Interviewer: The target is a metal-dependent hydrolase from Bacteroidota, possibly a single domain of it: MNEKDQYPIGRYKENLELHQQMQQQWIATIASLPFRIKEEAQSLTQLQLDTPYRENGWTVRQVIHHLADSNINCFARIKFALTEENPSIKPFAEKPWADLFDAKLTDIEPSLKILEGIHERWVALLENLEEKDWQKSFFHPELQKNQTIAQAMDKYSWHCKHHLAHIVNTKEKMGWN

The starting design is a 65-residue minibinder: SAELRRRLERVLRINEKAREILNAALAEAQASGTPSAPEKIEIIRFNLKVTDERIALIERLLARL

Co-folded model of the target and the binder:
């Protein structure tokens, strides 16, 4: 198994020094992802979609559905953090979710629409946060730690780029361009 | 459509602002001479590459409208 295939932009490194300038990068990542995923994936055949991005990895189809599932959860966690006092969130089991019928076998168009709709609202939300809002947090019981909205955005911006790279690199490796 | 154009133009402006901020950060890191500067520069250059790719995509999509 090639480490580069699994982590094409490296593993996530938590940055405890989060600067205001990072906010614009996170917003740009979220704003751009639906258009970039659609450009990379909308013309892929069913056979191409069902190709694993690495040996024993998820298919491209599963990666796209996982992005939608993950970003639904992140958007909800941010809203919980903004509306409640450090609420405990429910972690979701990524691998079992990716193995459900709707992630494994369903066409990608519903998830492309989910990304489009969720990310448009997500950008609008983030652009209207005050500085104090970025420090609001939720508790992640699996990690046993609090995460601020800023910390969540840093992780999920990496996550978006991480899975986009899985799709792009698979297309390049297979010569589907 | 007029709505798609407005959305694409907004995403373009968001990324152009991100590029401006990244270029300023790059100039600061290059001038600093601190031990962490090489790692900061690498991260900034990666983010600039990603941002430039987004801008190119959005400009192509706008040109097709």
């Amino acid at each position: 198994m090639n480490e580069k295939d699994q982590y094409p932009i490296g593993r996530y490194k938590e940055n405890l020094e989060l600067h205001q300038q990072m906010q614009q990068q996170w917003i740009a990542t979220i704003a751009s992802l639906p258009f970039r995923i659609k450009e990379e994936a909308q013309s892929l055949t069913q056979l191409q979609l069902d190709t694993p991005y690495r040996e024993n990895g998820w298919t491209v189809r599963q990666v796209i559905h996982h992005l939608a599932d993950s970003n639904i959860n992140c958007f909800a966690r941010i809203k919980f953090a903004l509306t409640e006092e450090n609420p405990s969130i429910k972690p979701f089991a990524e691998k079992p979710w990716a193995d459900l019928f709707d992630a494994k076998l369903t066409d990608i168009e519903p998830s492309l629409k989910i990304l489009e709709g969720i990310h448009e609202r997500w950008v609008a939300l983030l652009e209207n946060l005050e500085e104090k809002d970025w420090q609001k947090s939720f508790f992640h019981p699996e990690l046993q730690k609090n995460q601020t909205i800023a910390q969540a955005m840093d992780k999920y911006s990496w996550h978006c780029k991480h899975h986009l790279a899985h799709i792009v690199n698979t297309k390049e490796k297979m010569g589907w361009n | 459509s007029a709505e798609l154009r407005r959305r694409l133009e907004r995403v373009l402006r968001i990324n152009e602002k991100a590029r401006e901020i990244l270029n300023a950060a790059l100039a600061e890191a290059q001038a600093s001479g601190t031990p962490s500067a090489p790692e900061k520069i690498e991260i900034i250059r990666f983010n600039l590459k990603v941002t430039d790719e987004r801008i190119a995509l959005i400009e192509r999509l706008l040109a097709r409208l």

How does it sit?

Designer: Its two helices lie against a mostly helical face. Binder Leu8, Val11, Leu57, Ile58 and Leu61 gather around target Phe35, with salt bridges nearby, while the first helix continues past target Ala28, Gln25 and Gln24. Every structure and outcome here is computed, not measured.

Interviewer: Binder Ile14, in the first helix, rests against target Ile27, Ala28 and Ala31, with a backbone hydrogen bond to Gln24. Is the I14N candidate predicted to bind more strongly or more weakly than the start?

Designer: Far more weakly. No reliable bound arrangement emerges, probably because a polar amide suits this nonpolar patch poorly.

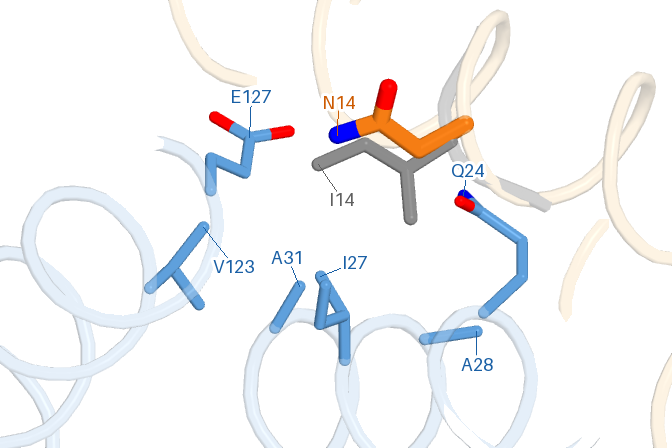
I14N overlaid on the earlier pose, with the old side chain gray, the new one orange and target residues, including Ile27, Ala28 and Ala31, blue. Throughout, dashed lines are the polar contacts of just the one model drawn; the discussion ignores those that don't recur across predictions.

Interviewer: In the second helix, binder Leu57 touches target Phe35, Arg36 and Glu39. How would you classify the effect of L57E on predicted affinity?

Designer: Strongly detrimental, leaving the binder's placement uncertain. Glutamate likely removes hydrophobic cover from target Phe35 while bringing a like charge near Glu39.

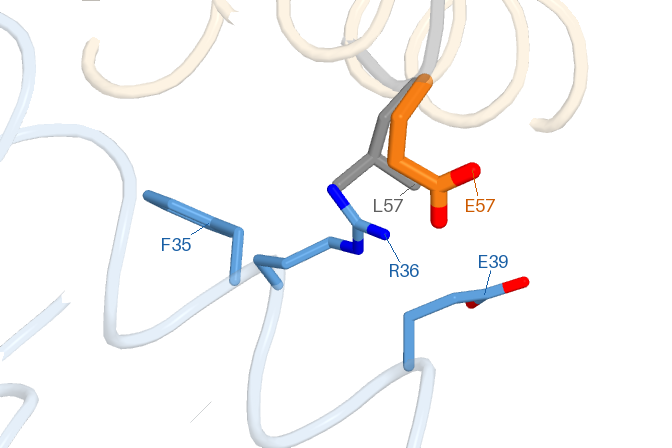
L57E overlaid on the earlier pose, beside target Phe35, Arg36 and Glu39.

Interviewer: Binder Lys40, also in the second helix, has no consistent contact with the target. Is K40Q an upgrade?

Designer: Yes, a large predicted upgrade, and this candidate becomes the current lead. The glutamine finds no lasting partner here either, so the contacts don't explain the gain.

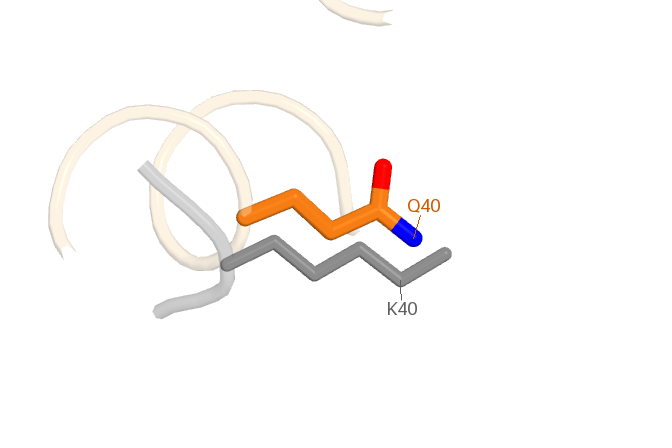
K40Q, with no target residue close enough to be drawn.

Interviewer: Binder Lys17 leans on target Gln24 from the first helix. Does K17R show enhanced affinity over the current lead?

Designer: No, predicted affinity is comparable, so lysine stays. Arginine meets the same glutamine, suggesting that either long, positive side chain serves.

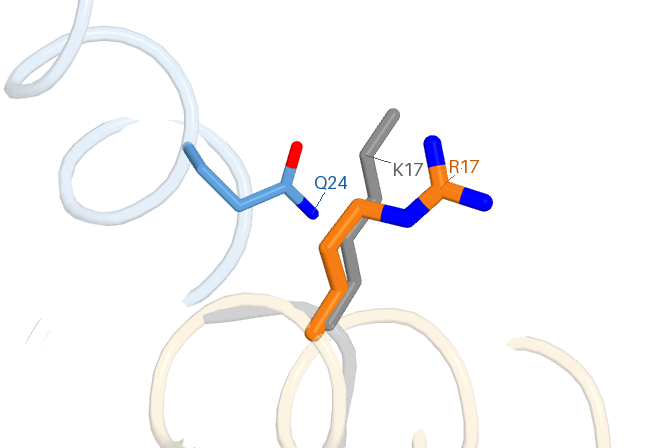
K17R beside target Gln24.

Interviewer: Next door, binder Ala18 also touches target Gln24. Does A18R make a stronger binder or a weaker one?

Designer: A much weaker one in the prediction, with no dependable docking. The helices probably approach too closely here to accommodate arginine.

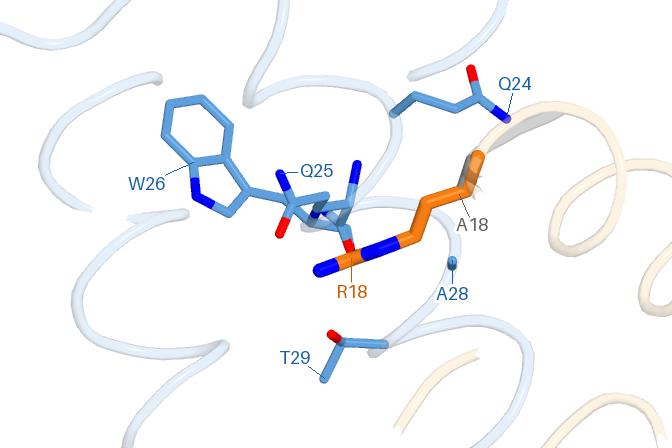
A18R overlaid on the earlier pose, near target Gln24, Gln25 and Ala28.

Interviewer: In the current lead, binder Ile14 touches target Glu127 as well as Gln24, Ile27, Ala28 and Ala31. Is I14W enhancing, neutral or detrimental?

Designer: Detrimental to modelled affinity. Tryptophan hydrogen-bonds to target Glu127, and contacts appear elsewhere, including a salt bridge from binder Glu39 to target Lys13. But it loses target Ala31 and the backbone bond to Gln24, so the ring may be too bulky to seat as isoleucine does.

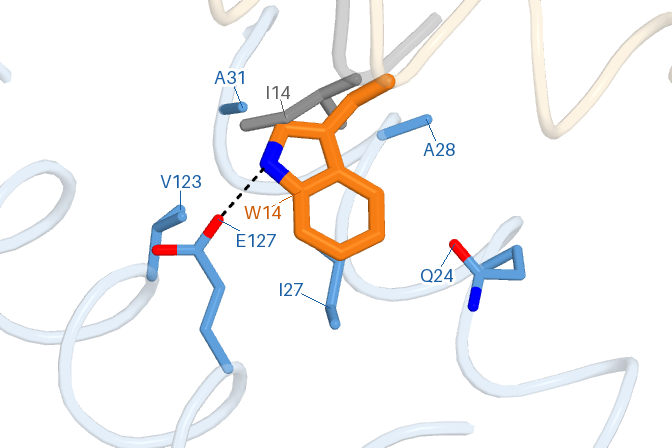
I14W among target Gln24, Ile27, Ala28, Ala31 and Glu127.

Interviewer: Binder Asn47, in the second helix, only grazes target Gln25 and Lys161. Is N47H an upgrade?

Designer: No, more of a predicted sidegrade, and it isn't kept. Histidine lies against both and against target Met22, hydrogen-bonding to Gln25. Other contacts form, but binder Leu22 leaves target Gln25, so gains and losses may cancel.

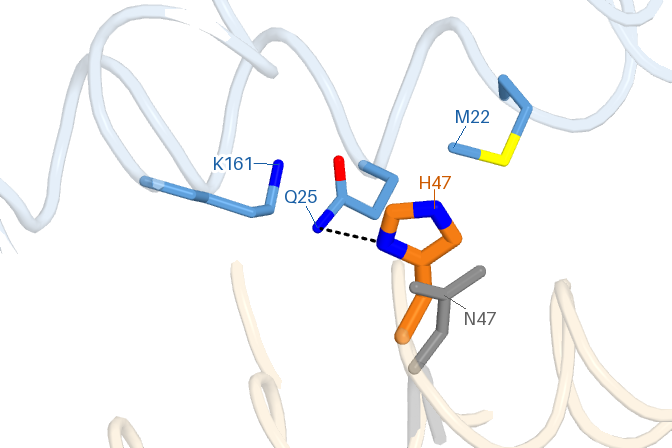
N47H with target Met22, Gln25 and Lys161.

Interviewer: Farther along, binder Arg54 hydrogen-bonds to target Thr29 and touches Ser32. Does R54K enhance affinity?

Designer: No, computed affinity is greatly diminished, and the candidate has no convincing placement. Lysine preserves the charge, so arginine's shape or hydrogen-bonding pattern is probably what counts.

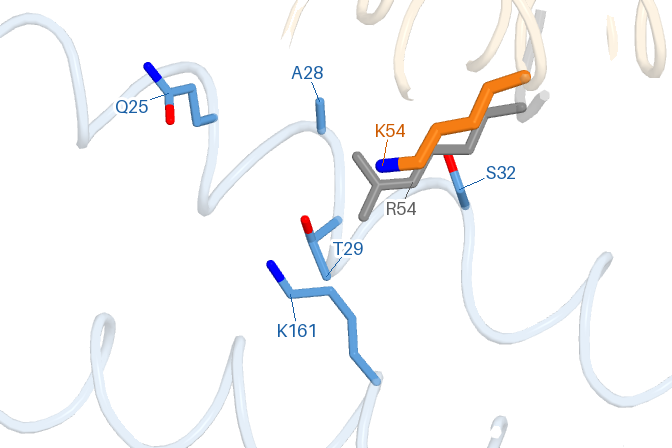
R54K near target Ala28, Thr29 and Ser32.

Interviewer: Binder Leu8 meets target Phe35 from the first helix. Which describes the L8N candidate, stronger or weaker than the current lead?

Designer: It is expected to be far weaker, and its position on the target becomes unclear. A short polar side chain presumably cannot replace leucine against the aromatic ring.

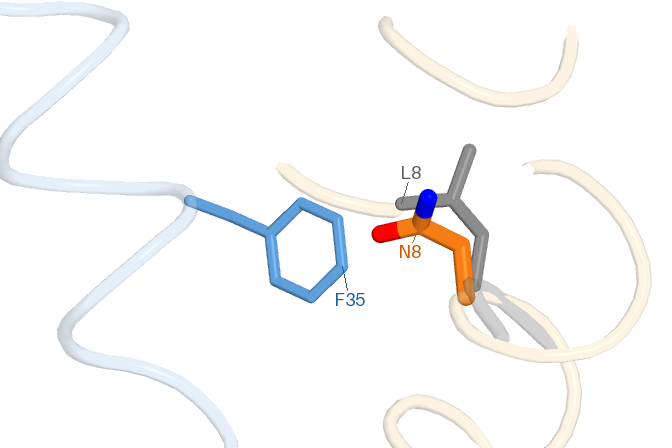
L8N overlaid on the earlier pose, beside target Phe35.

Interviewer: Binder Leu61 touches that same ring from near the end of the second helix. How would you classify L61F?

Designer: Detrimental to predicted binding. Phenylalanine keeps target Phe35 and adds Lys38, so the contacts alone don't account for it. Perhaps a rigid ring fits the cluster less comfortably than leucine.

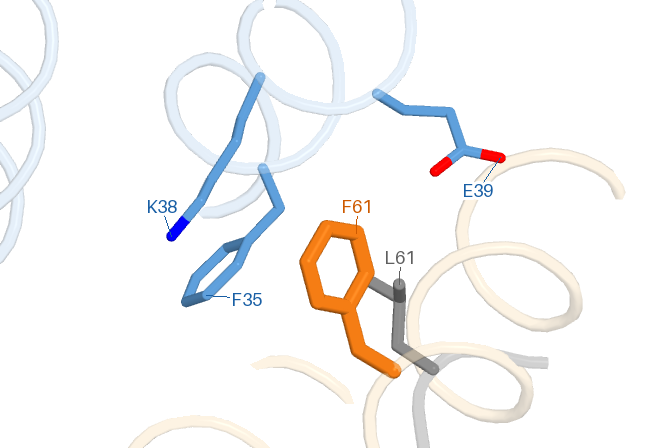
L61F with target Phe35, Lys38 and Glu39.

Interviewer: Back at binder Lys17, which lies against target Gln24, is K17N an upgrade?

Designer: No, a predicted downgrade. Asparagine hardly reaches that glutamine. Since lysine and arginine both serve, length seems useful, although their charge could matter too.

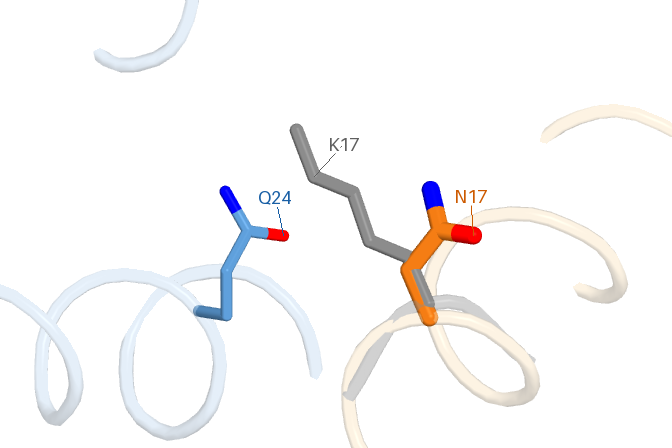
K17N beside target Gln24.

Interviewer: R54Q replaces the binder arginine that contacts target Thr29 and Ser32. Does it show enhanced affinity over the current lead?

Designer: Yes, predicted affinity is enhanced, and the mutation joins K40Q in the current lead. Glutamine keeps target Ser32 and trades the hydrogen bond with Thr29 for one with Arg36. A neutral amide may suit that positive neighbour better than arginine or lysine does.

Elsewhere, binder Ala18 gains target Gln25, binder Ala25 reaches target Gln21, and binder Ser36 hydrogen-bonds to target Glu17. Binder Val11 and Ile14 give up target Phe35 and Ala31, respectively, suggesting a shift in seating.

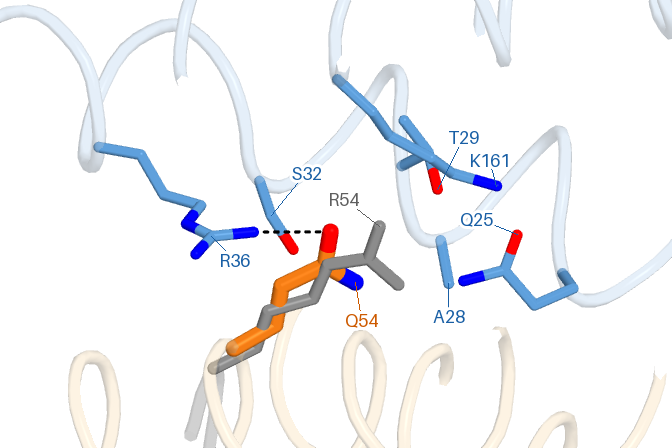
R54Q near target Thr29, Ser32 and Arg36.

Interviewer: Binder Ala18 now nestles against target Gln24 and Gln25. Is the A18N candidate stronger or weaker?

Designer: Weaker, as modelled. Asparagine adds target Ala28 and a hydrogen bond to the backbone of Gln25, but binder Val11, Leu22 and Ala25 lose contacts. As with arginine, extra bulk here may push the helix away.

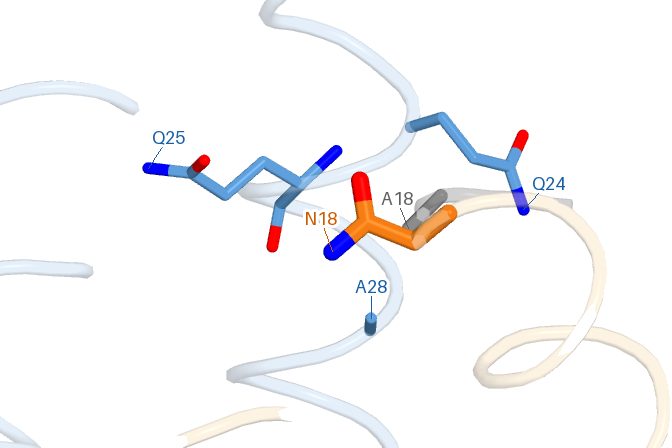
A18N with target Gln24, Gln25 and Ala28.

Interviewer: Binder Ile14 now contacts target Ile27, Ala28 and Glu127, keeping its backbone bond to Gln24. How would you classify I14N with both new glutamines present?

Designer: Again strongly detrimental to predicted affinity. This time there is a bound arrangement, with asparagine hydrogen-bonding to target Gln24 and Glu127, but it loses Ile27, and several contacts elsewhere disappear. Polar bonds apparently don't repay the lost hydrophobic packing.

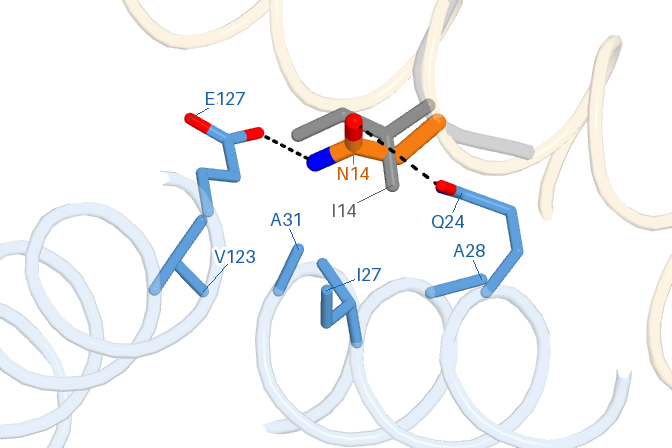
I14N among target Gln24, Ile27, Ala28 and Glu127.

Interviewer: I14V shortens that same isoleucine against target Ile27, Ala28 and Glu127. Is it an upgrade?

Designer: No, a sidegrade in the prediction, so isoleucine stays. Valine retains target Ile27, Ala28 and the backbone bond to Gln24. It loses target Glu127, to which binder Arg10 moves its salt bridge from target Glu120. A compact, branched hydrophobic side chain seems sufficient.

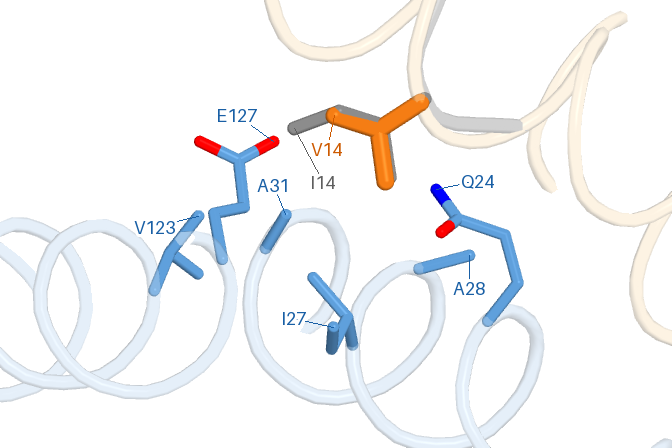
I14V among target Gln24, Ile27, Ala28 and Glu127.

Interviewer: Which design is best overall?

Designer: The one carrying K40Q and R54Q, predicted to bind far better than the start, with a confidently modelled interface: SAELRRRLERVLRINEKAREILNAALAEAQASGTPSAPEQIEIIRFNLKVTDEQIALIERLLARL

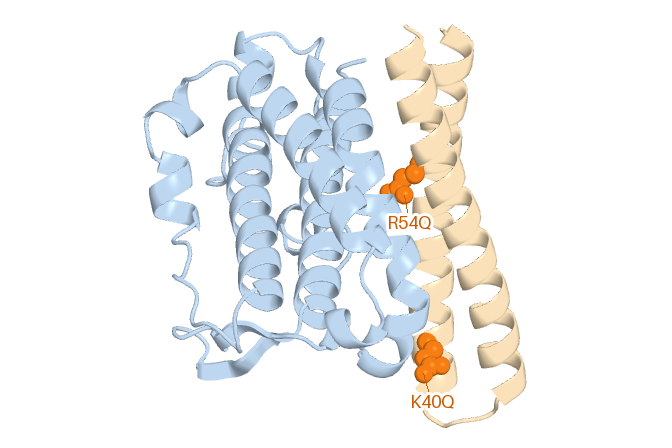
The whole final complex, target pale blue and binder pale orange, with the K40Q and R54Q side chains as orange spheres.

Interviewer: What does this target want from a binder?

Designer: The predictions favor aliphatic side chains at two patches: leucines at binder positions 8, 57 and 61 around target Phe35, and isoleucine or valine at 14 against target Ile27 and Ala28. Beside target Gln24, they favor a small alanine at binder position 18 and a long lysine or arginine at 17.

They also favor glutamine at binder position 54, next to target Arg36, and at 40. In the final complex, binder Gln40 hydrogen-bonds to target Glu17 and touches Leu18, although neither contact is steady when the mutation first appears. Binder Arg7, Arg10, Glu53 and Arg64 supply salt bridges whose importance is untested.

The predictions argue against polar replacements in the hydrophobic patches, aromatic bulk at binder positions 14 and 61, larger residues at 18, asparagine at 17 and lysine at 54. An added hydrogen bond is no assurance of better predicted binding when packing is lost around it.